Biochemist: The target is a DNA-binding response regulator of the OmpR family, from Mucilaginibacter.

Target sequence: MARNILIIEDDAEILRVLETVLTFHDFEVTGLDRTDDIIGAVKAYNPDLVLTDYMLPGLNGGRICQLIKGNEDTRHIPVILISAYHEQAIALVNFGYDAFVPKPFDINRLVKTINRFLN

Starting nanobody, numbered sequentially: QVQLQESGGGLVQAGGSLRLSCTTSGFTTDLYIMSWFRQAPGEEREFVGEILAIFGTTRYADSVKGRFTISRDNAKNTFYLQMNSLKTEDTAVYYCARRNVLRSGSGVTWVYDPWGQGTQVTVSS

Backbone model:
Amino acid sequence: MARNILIIEDDAEILRVLETVLTFHDFEVTGLDRTDDIIGAVKAYNPDLVLTDYMLPGLNGGRICQLIKGNEDTRHIPVILISAYHEQAIALVNFGYDAFVPKPFDINRLVKTINRFLN
Amino acid sequence: QVQLQESGGGLVQAGGSLRLSCTTSGFTTDLYIMSWFRQAPGEEREFVGEILAIFGTTRYADSVKGRFTISRDNAKNTFYLQMNSLKTEDTAVYYCARRNVLRSGSGVTWVYDPWGQGTQVTVSS
């Protein structure tokens, strides 16, 4: 069963919470605090799902989503966007993410959302 | 300095109840999973249960499910293992441990570090 999650989150405490929570639920996890080359990272870590914050140094989460979905080799990978920003404002840009999770997030809802794509 | 100390072990008759405590110091418990293990004589350590501290979510080994409950003291850094309907096969040294998520250069790993010293639970027939 494919359960490898790439997390991109620049807040160290939030990243640790996400890593701790997802490993508690038996996901394999790779955590990055940023990326300047998301396609390179996807090829290196081979994730089944990308979980990204919107506000990041380097590539932001919206751009991360656009790059993944614009590449024939990676567009099949689900992308979940996490943000404190209002979803309506983010949705107007049409980044192509597969799901949106607001901050502060409900962990049971996050895990359920992940399982919807990985089951 | 990160420390864990178990207490509350003892002798109890089968069918009885006992509550173990794990007192923590030196770290922010909400960032971690706290786990209970047990070890009977001549056996390897066996997972009992754990709590995802920040949300209070728990899971348990099948052998104890429905009988044991893990909780946390909201005012203090103390975790409890409430053991009900005890059986003689529950006799063991019980340990609490912190599951520490470690970042490596290529991903996330984890270890149990630290472990407590253990507390003996003896269930008589």

Structural biologist: However plausible, the structures and binding effects here are predictions, not measurements.

Biochemist: Does the nanobody mutation Ile51Trp tend to improve or spoil binding?

Structural biologist: It tends to spoil predicted binding. Ile51, in CDR2, has no steady target contact, yet tryptophan leaves no reliably placed complex. The contacts don't explain why.

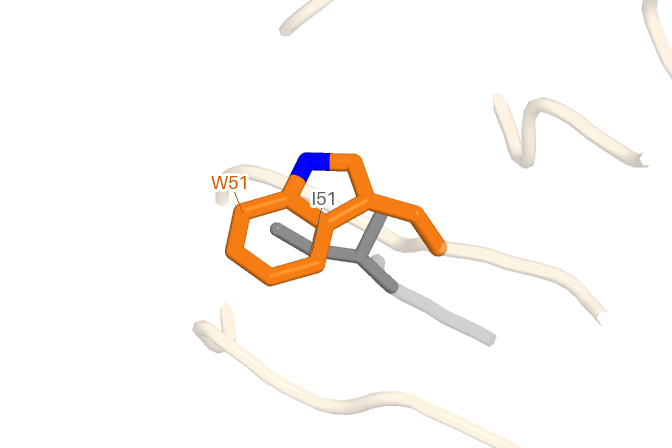
Ile51Trp, old side chain gray and new orange, with no target residue (blue in other close-ups) near enough to draw. In every panel, a dashed line is a polar contact in that particular model; the description keeps to bonds found in a majority of the models.

Biochemist: What verdict would you give Arg59Leu?

Structural biologist: Unfavourable; predicted binding falls below the start's. Arg59 rests against target Phe24, hydrogen-bonds to its backbone and forms a salt bridge with target Asp26. Leucine can make neither polar link, which may be why the binding mode becomes uncertain.

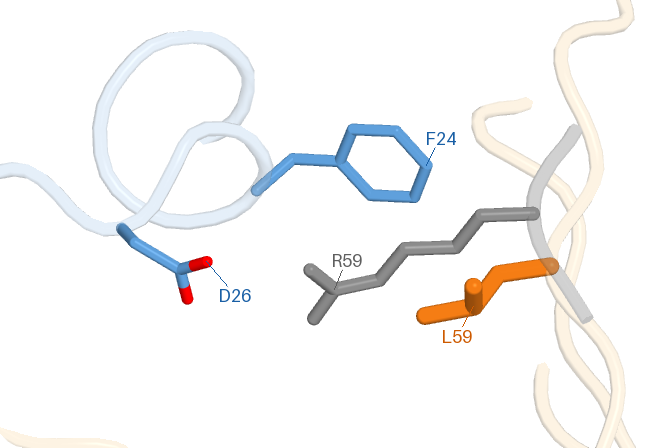
Arg59Leu with target Phe24 and Asp26.

Biochemist: Could Thr57Phe with Val101Lys give a tighter hold?

Structural biologist: No, a looser predicted hold, with no dependable placement. Thr57 lies against target Phe24, while Val101 touches target Thr20 and hydrogen-bonds through its backbone to target Arg16. Either the added bulk or the new charge could be responsible.

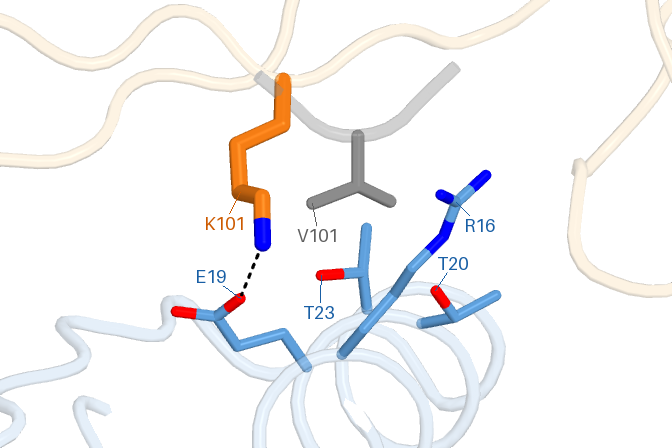
Val101Lys with target Arg16, Glu19, Thr20 and Thr23.

Biochemist: Does Ile54Val with Trp110Tyr improve or spoil binding?

Structural biologist: The pair is predicted to spoil it, leaving the complex ill-defined. Ile54 touches target Val17, which valine may struggle to reach. Trp110 has no steady contact, but its mutation may also matter.

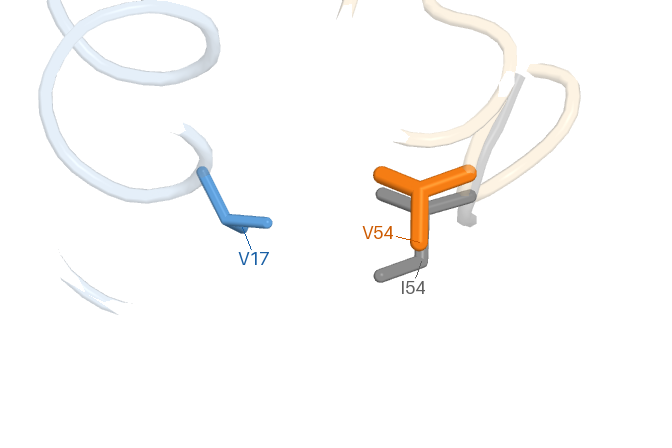
Ile54Val with target Val17.

Biochemist: What is your verdict on Leu52Val with Val101Ala?

Structural biologist: Unfavourable; computed binding goes down, and no convincing arrangement emerges. Leu52 covers target Val21 and Phe24, and Val101 meets target Thr20. Shortening both probably thins the packing along this helix.

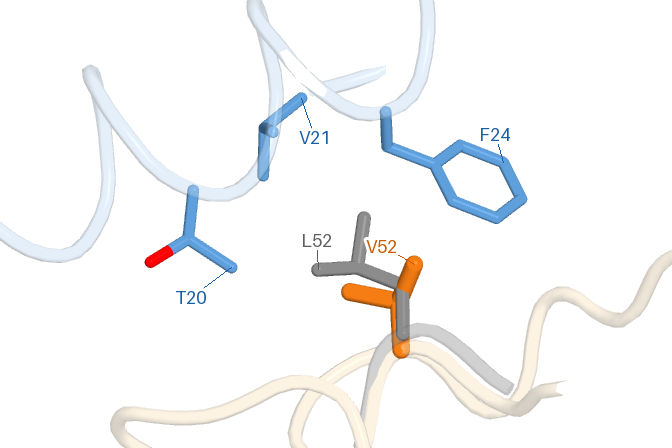
Leu52Val with target Thr20, Val21 and Phe24.

Biochemist: Could Arg103Tyr tighten the hold?

Structural biologist: No, the modelled hold is looser and the placement doubtful. Arg103, in CDR3, touches target Leu15, pairs with target Glu19 and hydrogen-bonds to the backbone of target Gly31. Tyrosine lacks the positive charge, a likely cost beside a glutamate.

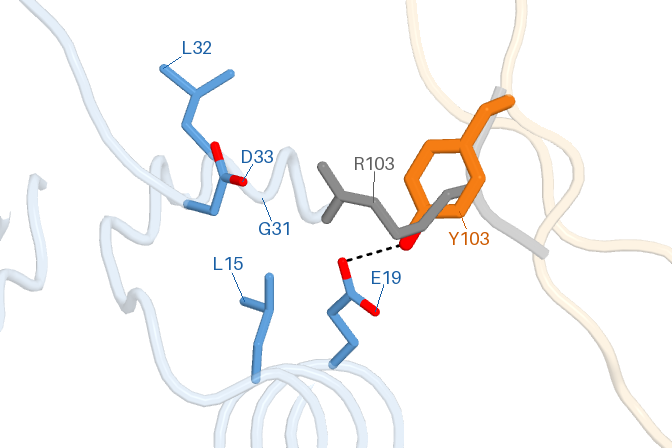
Arg103Tyr with target Leu15, Glu19, Gly31, Leu32 and Asp33.

Biochemist: Do Glu50Tyr and Val108Phe together help or harm binding?

Structural biologist: They harm predicted binding, and the nanobody finds no clear position. Glu50 touches target Phe24. Val108 sits against target Glu19 and Val29, pairing backbones with the latter. Either new ring might crowd its site.

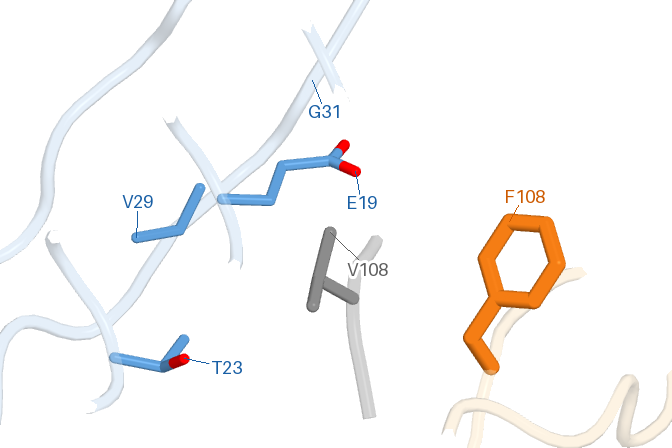
Val108Phe laid onto the earlier design's pose, with target Glu19, Thr23, Val29 and Gly31.

Biochemist: How would you judge Glu50Asp with Ile51Thr?

Structural biologist: Unfavourable; expected binding drops, with no trustworthy complex. Aspartate may fall short of target Phe24, which Glu50 reaches, or threonine may unsettle CDR2. This design cannot separate the two.

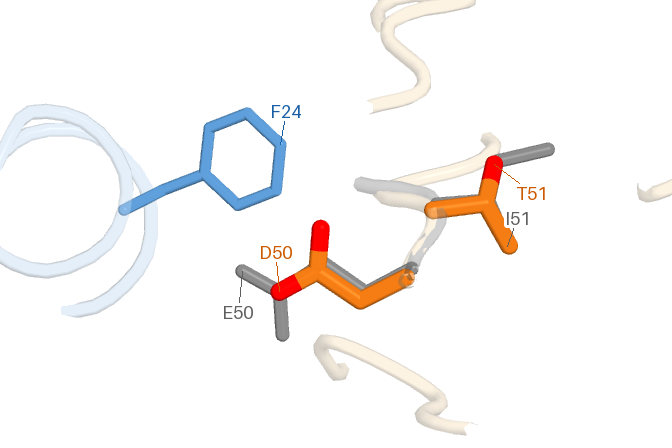
Glu50Asp and Ile51Thr with target Phe24.

Biochemist: Could Val108Trp give a firmer grip?

Structural biologist: No, a weaker predicted grip and an uncertain position, so the start remains the running best. The bulky indole plausibly obstructs the close approach that lets Val108 pair backbones with target Val29.

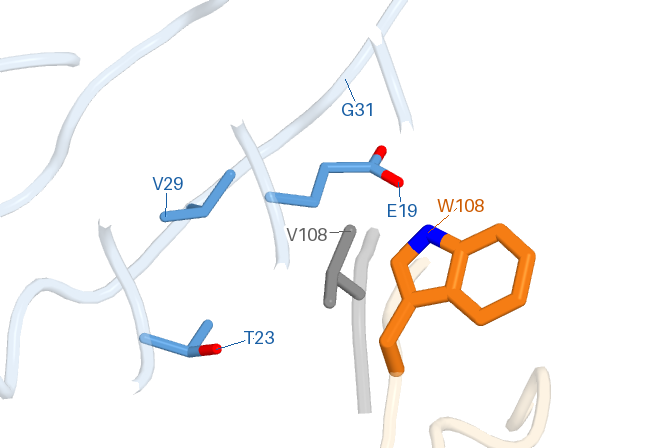
Val108Trp laid onto the earlier design's pose, with target Glu19, Thr23, Val29 and Gly31.

Biochemist: Does Thr57Leu with Ser104Ile tend to improve or spoil binding?

Structural biologist: It greatly improves predicted binding, and both mutations enter the running best. Leu57 meets target Phe24 as threonine does, but its larger nonpolar surface may suit the ring better. Neither serine nor isoleucine at 104 has a steady contact, though the credit cannot be divided.

Nearby, nanobody Leu52 gains contact with target Thr20, and nanobody Phe55 with target Val17, while nanobody Arg59 loses its hydrogen bond to the target backbone.

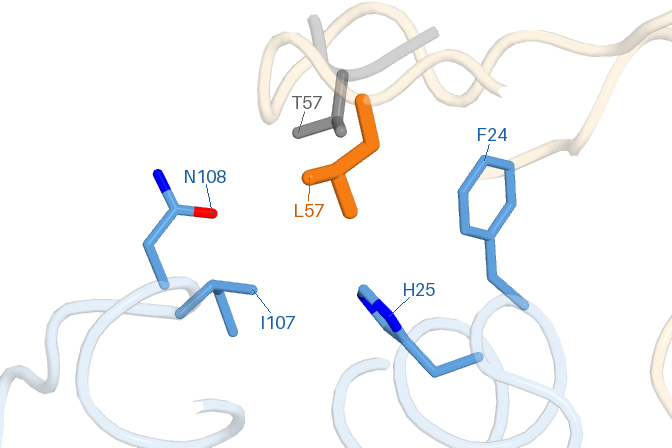
Thr57Leu with target Phe24, His25, Ile107 and Asn108.

Biochemist: On that background, what verdict does Glu50Trp get?

Structural biologist: Strongly unfavourable; computed binding falls sharply, with no credible placement. Glu50 is one of several nanobody side chains already touching target Phe24, so tryptophan probably has too little room.

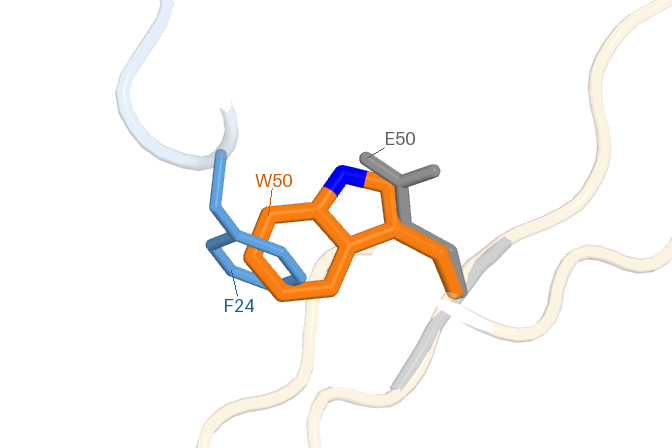
Glu50Trp laid onto the earlier design's pose, with target Phe24.

Biochemist: Could Arg103Gly give a tighter hold?

Structural biologist: No, a far looser predicted hold, and the complex is unresolved. Glycine removes the side chain that forms a salt bridge with target Glu19 and rests on target Gly31. It may also make CDR3 floppier.

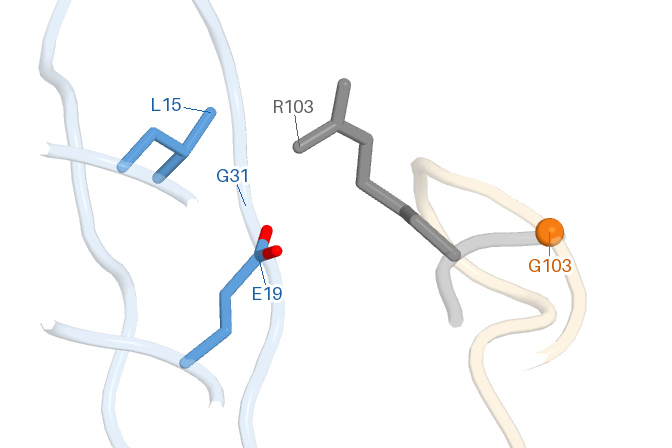
Arg103Gly laid onto the earlier design's pose, with target Leu15, Glu19 and Gly31.

Biochemist: Does Ile51Val with Thr58Met help or hurt?

Structural biologist: It hurts predicted binding. Both positions only graze target Phe24, before and after, and nanobody Arg103 even gains a hydrogen bond to the backbone of target Gly31. The contacts leave this decline unexplained.

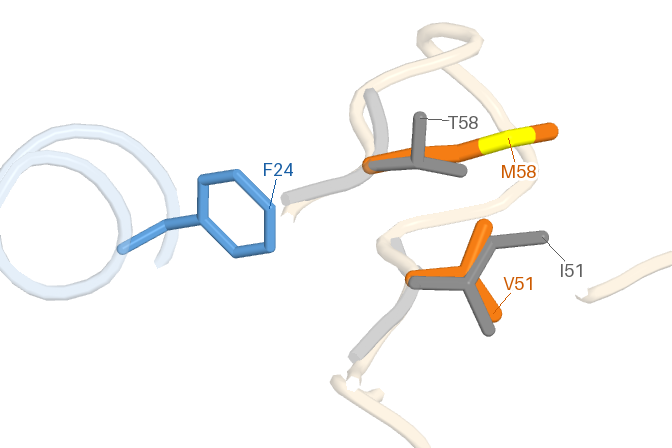
Thr58Met and Ile51Val with target Phe24.

Biochemist: What verdict would you give Leu52Thr with Phe55Asn?

Structural biologist: Very unfavourable; predicted binding drops steeply, with no settled binding mode. Leu52 covers target Thr20, Val21 and Phe24, and Phe55 covers target Val17, Val21 and Ile107. Smaller, polar side chains probably suit this largely hydrophobic patch poorly.

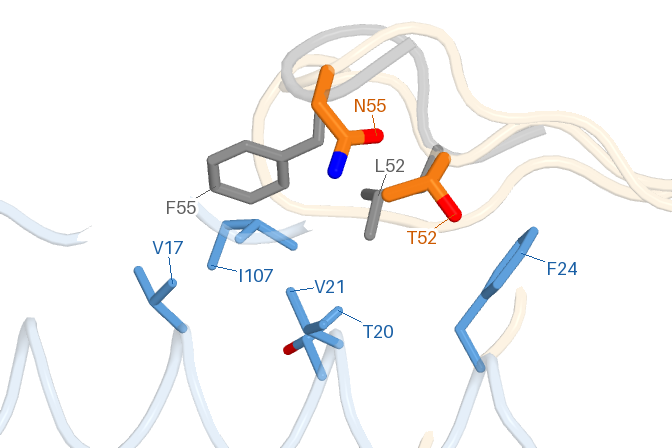
Leu52Thr and Phe55Asn laid onto the earlier design's pose, with target Val17, Thr20, Val21, Phe24 and Ile107.

Biochemist: Could Gly107Arg give the nanobody a tighter hold?

Structural biologist: Yes, a tighter predicted hold, and the mutation joins the running best. Glycine only brushes target Val29, whereas arginine forms a salt bridge with Glu28 on the same target strand, the likely source of the gain. Nanobody Leu31 also picks up packing against target Arg16 and Thr20, and nanobody Val108 against target Thr23.

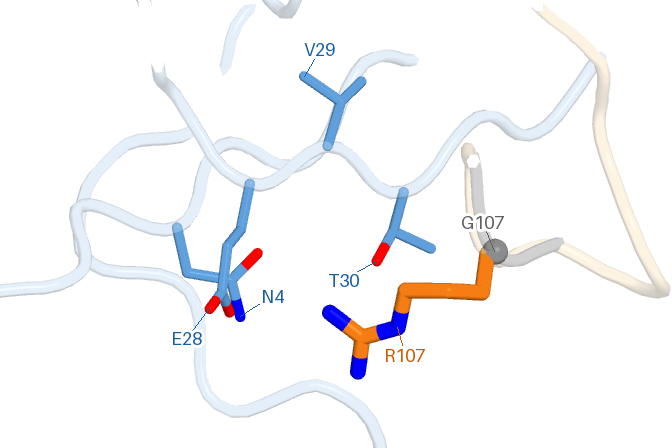
Gly107Arg with target Asn4, Glu28, Val29 and Thr30.

Biochemist: Does Phe55Tyr with Arg99Thr tend to improve or spoil binding?

Structural biologist: It badly spoils computed binding, leaving the nanobody's position in doubt. Tyrosine brings a hydroxyl to the nonpolar patch of target Val17, Val21 and Ile107. Threonine is probably too short to keep Arg99's hydrogen bond to the backbone of target Thr23. Either could account for the loss.

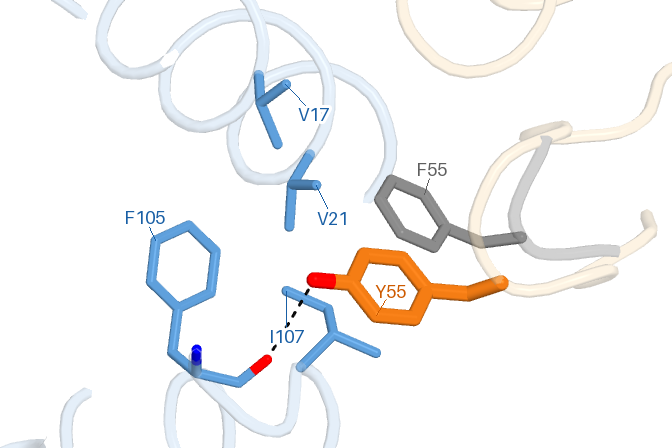
Phe55Tyr with target Val17, Val21, Phe105 and Ile107.

Biochemist: What is the verdict on Arg103Gly now that the nanobody carries Arg107?

Structural biologist: Unfavourable; predicted binding goes down, though this time the complex stays defined. The salt bridge to target Glu19 and the packing against target Gly31 disappear. Nanobody Leu31 also loses touch with target Thr20, and nanobody Arg99 and Ser106 lose hydrogen bonds to the backbones of target Thr23 and Gly31, respectively. A new hydrogen bond from the backbone of nanobody Gly105 to target Tyr45 apparently cannot compensate.

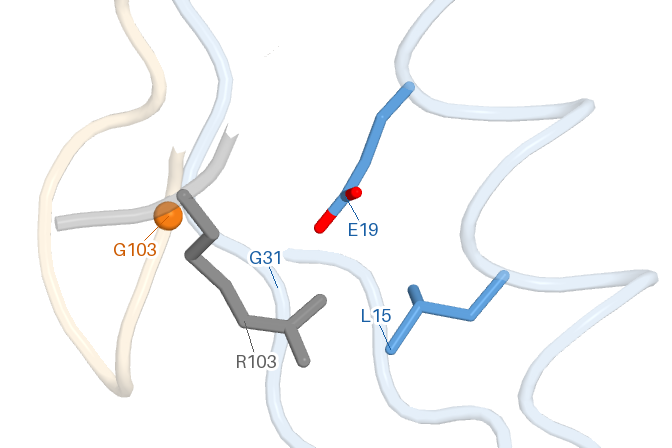
Arg103Gly with target Leu15, Glu19 and Gly31.

Biochemist: Could Ser106Tyr with Val108Ile tighten the hold?

Structural biologist: No, the modelled hold is much looser. Tyr106 lies against target Leu32 and Tyr45 but lacks serine's hydrogen bond to the latter. Ile108 still touches target Glu19 and Val29 but loses target Thr23, and nanobody Arg103 trades packing against target Gly31 for a hydrogen bond. Both mutated positions keep their backbone pairing, so the contacts only partly explain so large a drop.

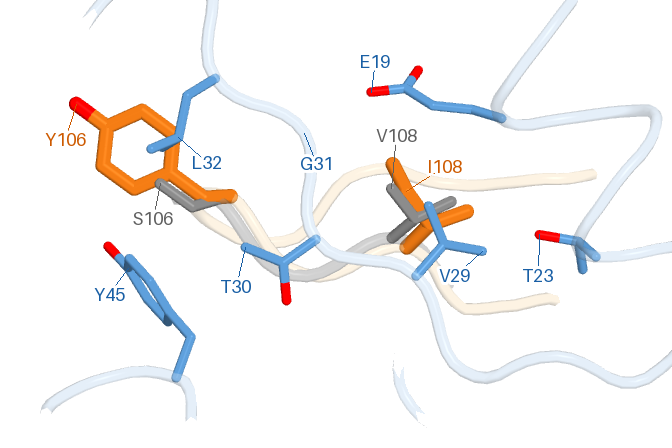
Val108Ile and Ser106Tyr with target Glu19, Thr23, Val29, Thr30, Gly31, Leu32 and Tyr45.

Biochemist: Which design ranks highest overall?

Structural biologist: The one carrying Thr57Leu, Ser104Ile and Gly107Arg. Its predicted binding is far better than the start's, and its interface is modelled with moderate confidence.

Final sequence: QVQLQESGGGLVQAGGSLRLSCTTSGFTTDLYIMSWFRQAPGEEREFVGEILAIFGLTRYADSVKGRFTISRDNAKNTFYLQMNSLKTEDTAVYYCARRNVLRIGSRVTWVYDPWGQGTQVTVSS

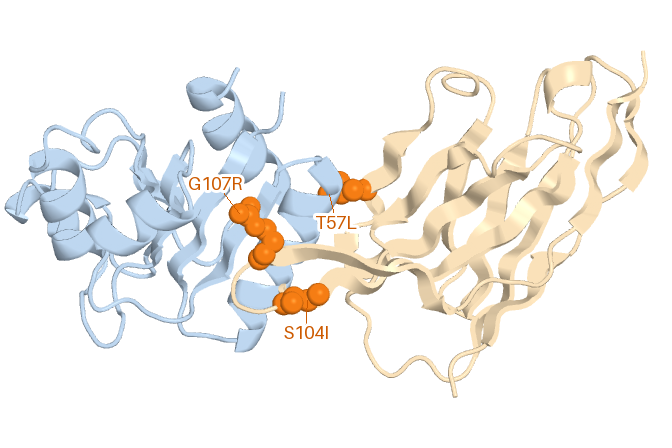
The final complex, target pale blue and nanobody pale orange, with the Thr57Leu, Ser104Ile and Gly107Arg side chains as orange spheres.

Biochemist: So what does this target want from a binder?

Structural biologist: The predictions favour hydrophobic cover for the target helix bearing Val17, Thr20, Val21 and Phe24. Nanobody Leu52, Phe55 and Leu57 supply it, alongside Leu31, Ile33 and Val101, although the benefit of Leu57 is seen only together with Ile104.

Around that patch they favour positive charges facing acidic residues: nanobody Arg59, Arg103 and Arg107 pair with target Asp26, Glu19 and Glu28, respectively. They also favour compact side chains where nanobody Ser106 and Val108 pair backbones with the target strand.

They argue against replacing Arg59 or Arg103, and against large aromatic rings at nanobody positions 50 and 108. Designs that shorten Leu52 or make Phe55 more polar fare worse too, though always with a second mutation present. Even Ile51, which hardly meets the target, is best left alone in these predictions.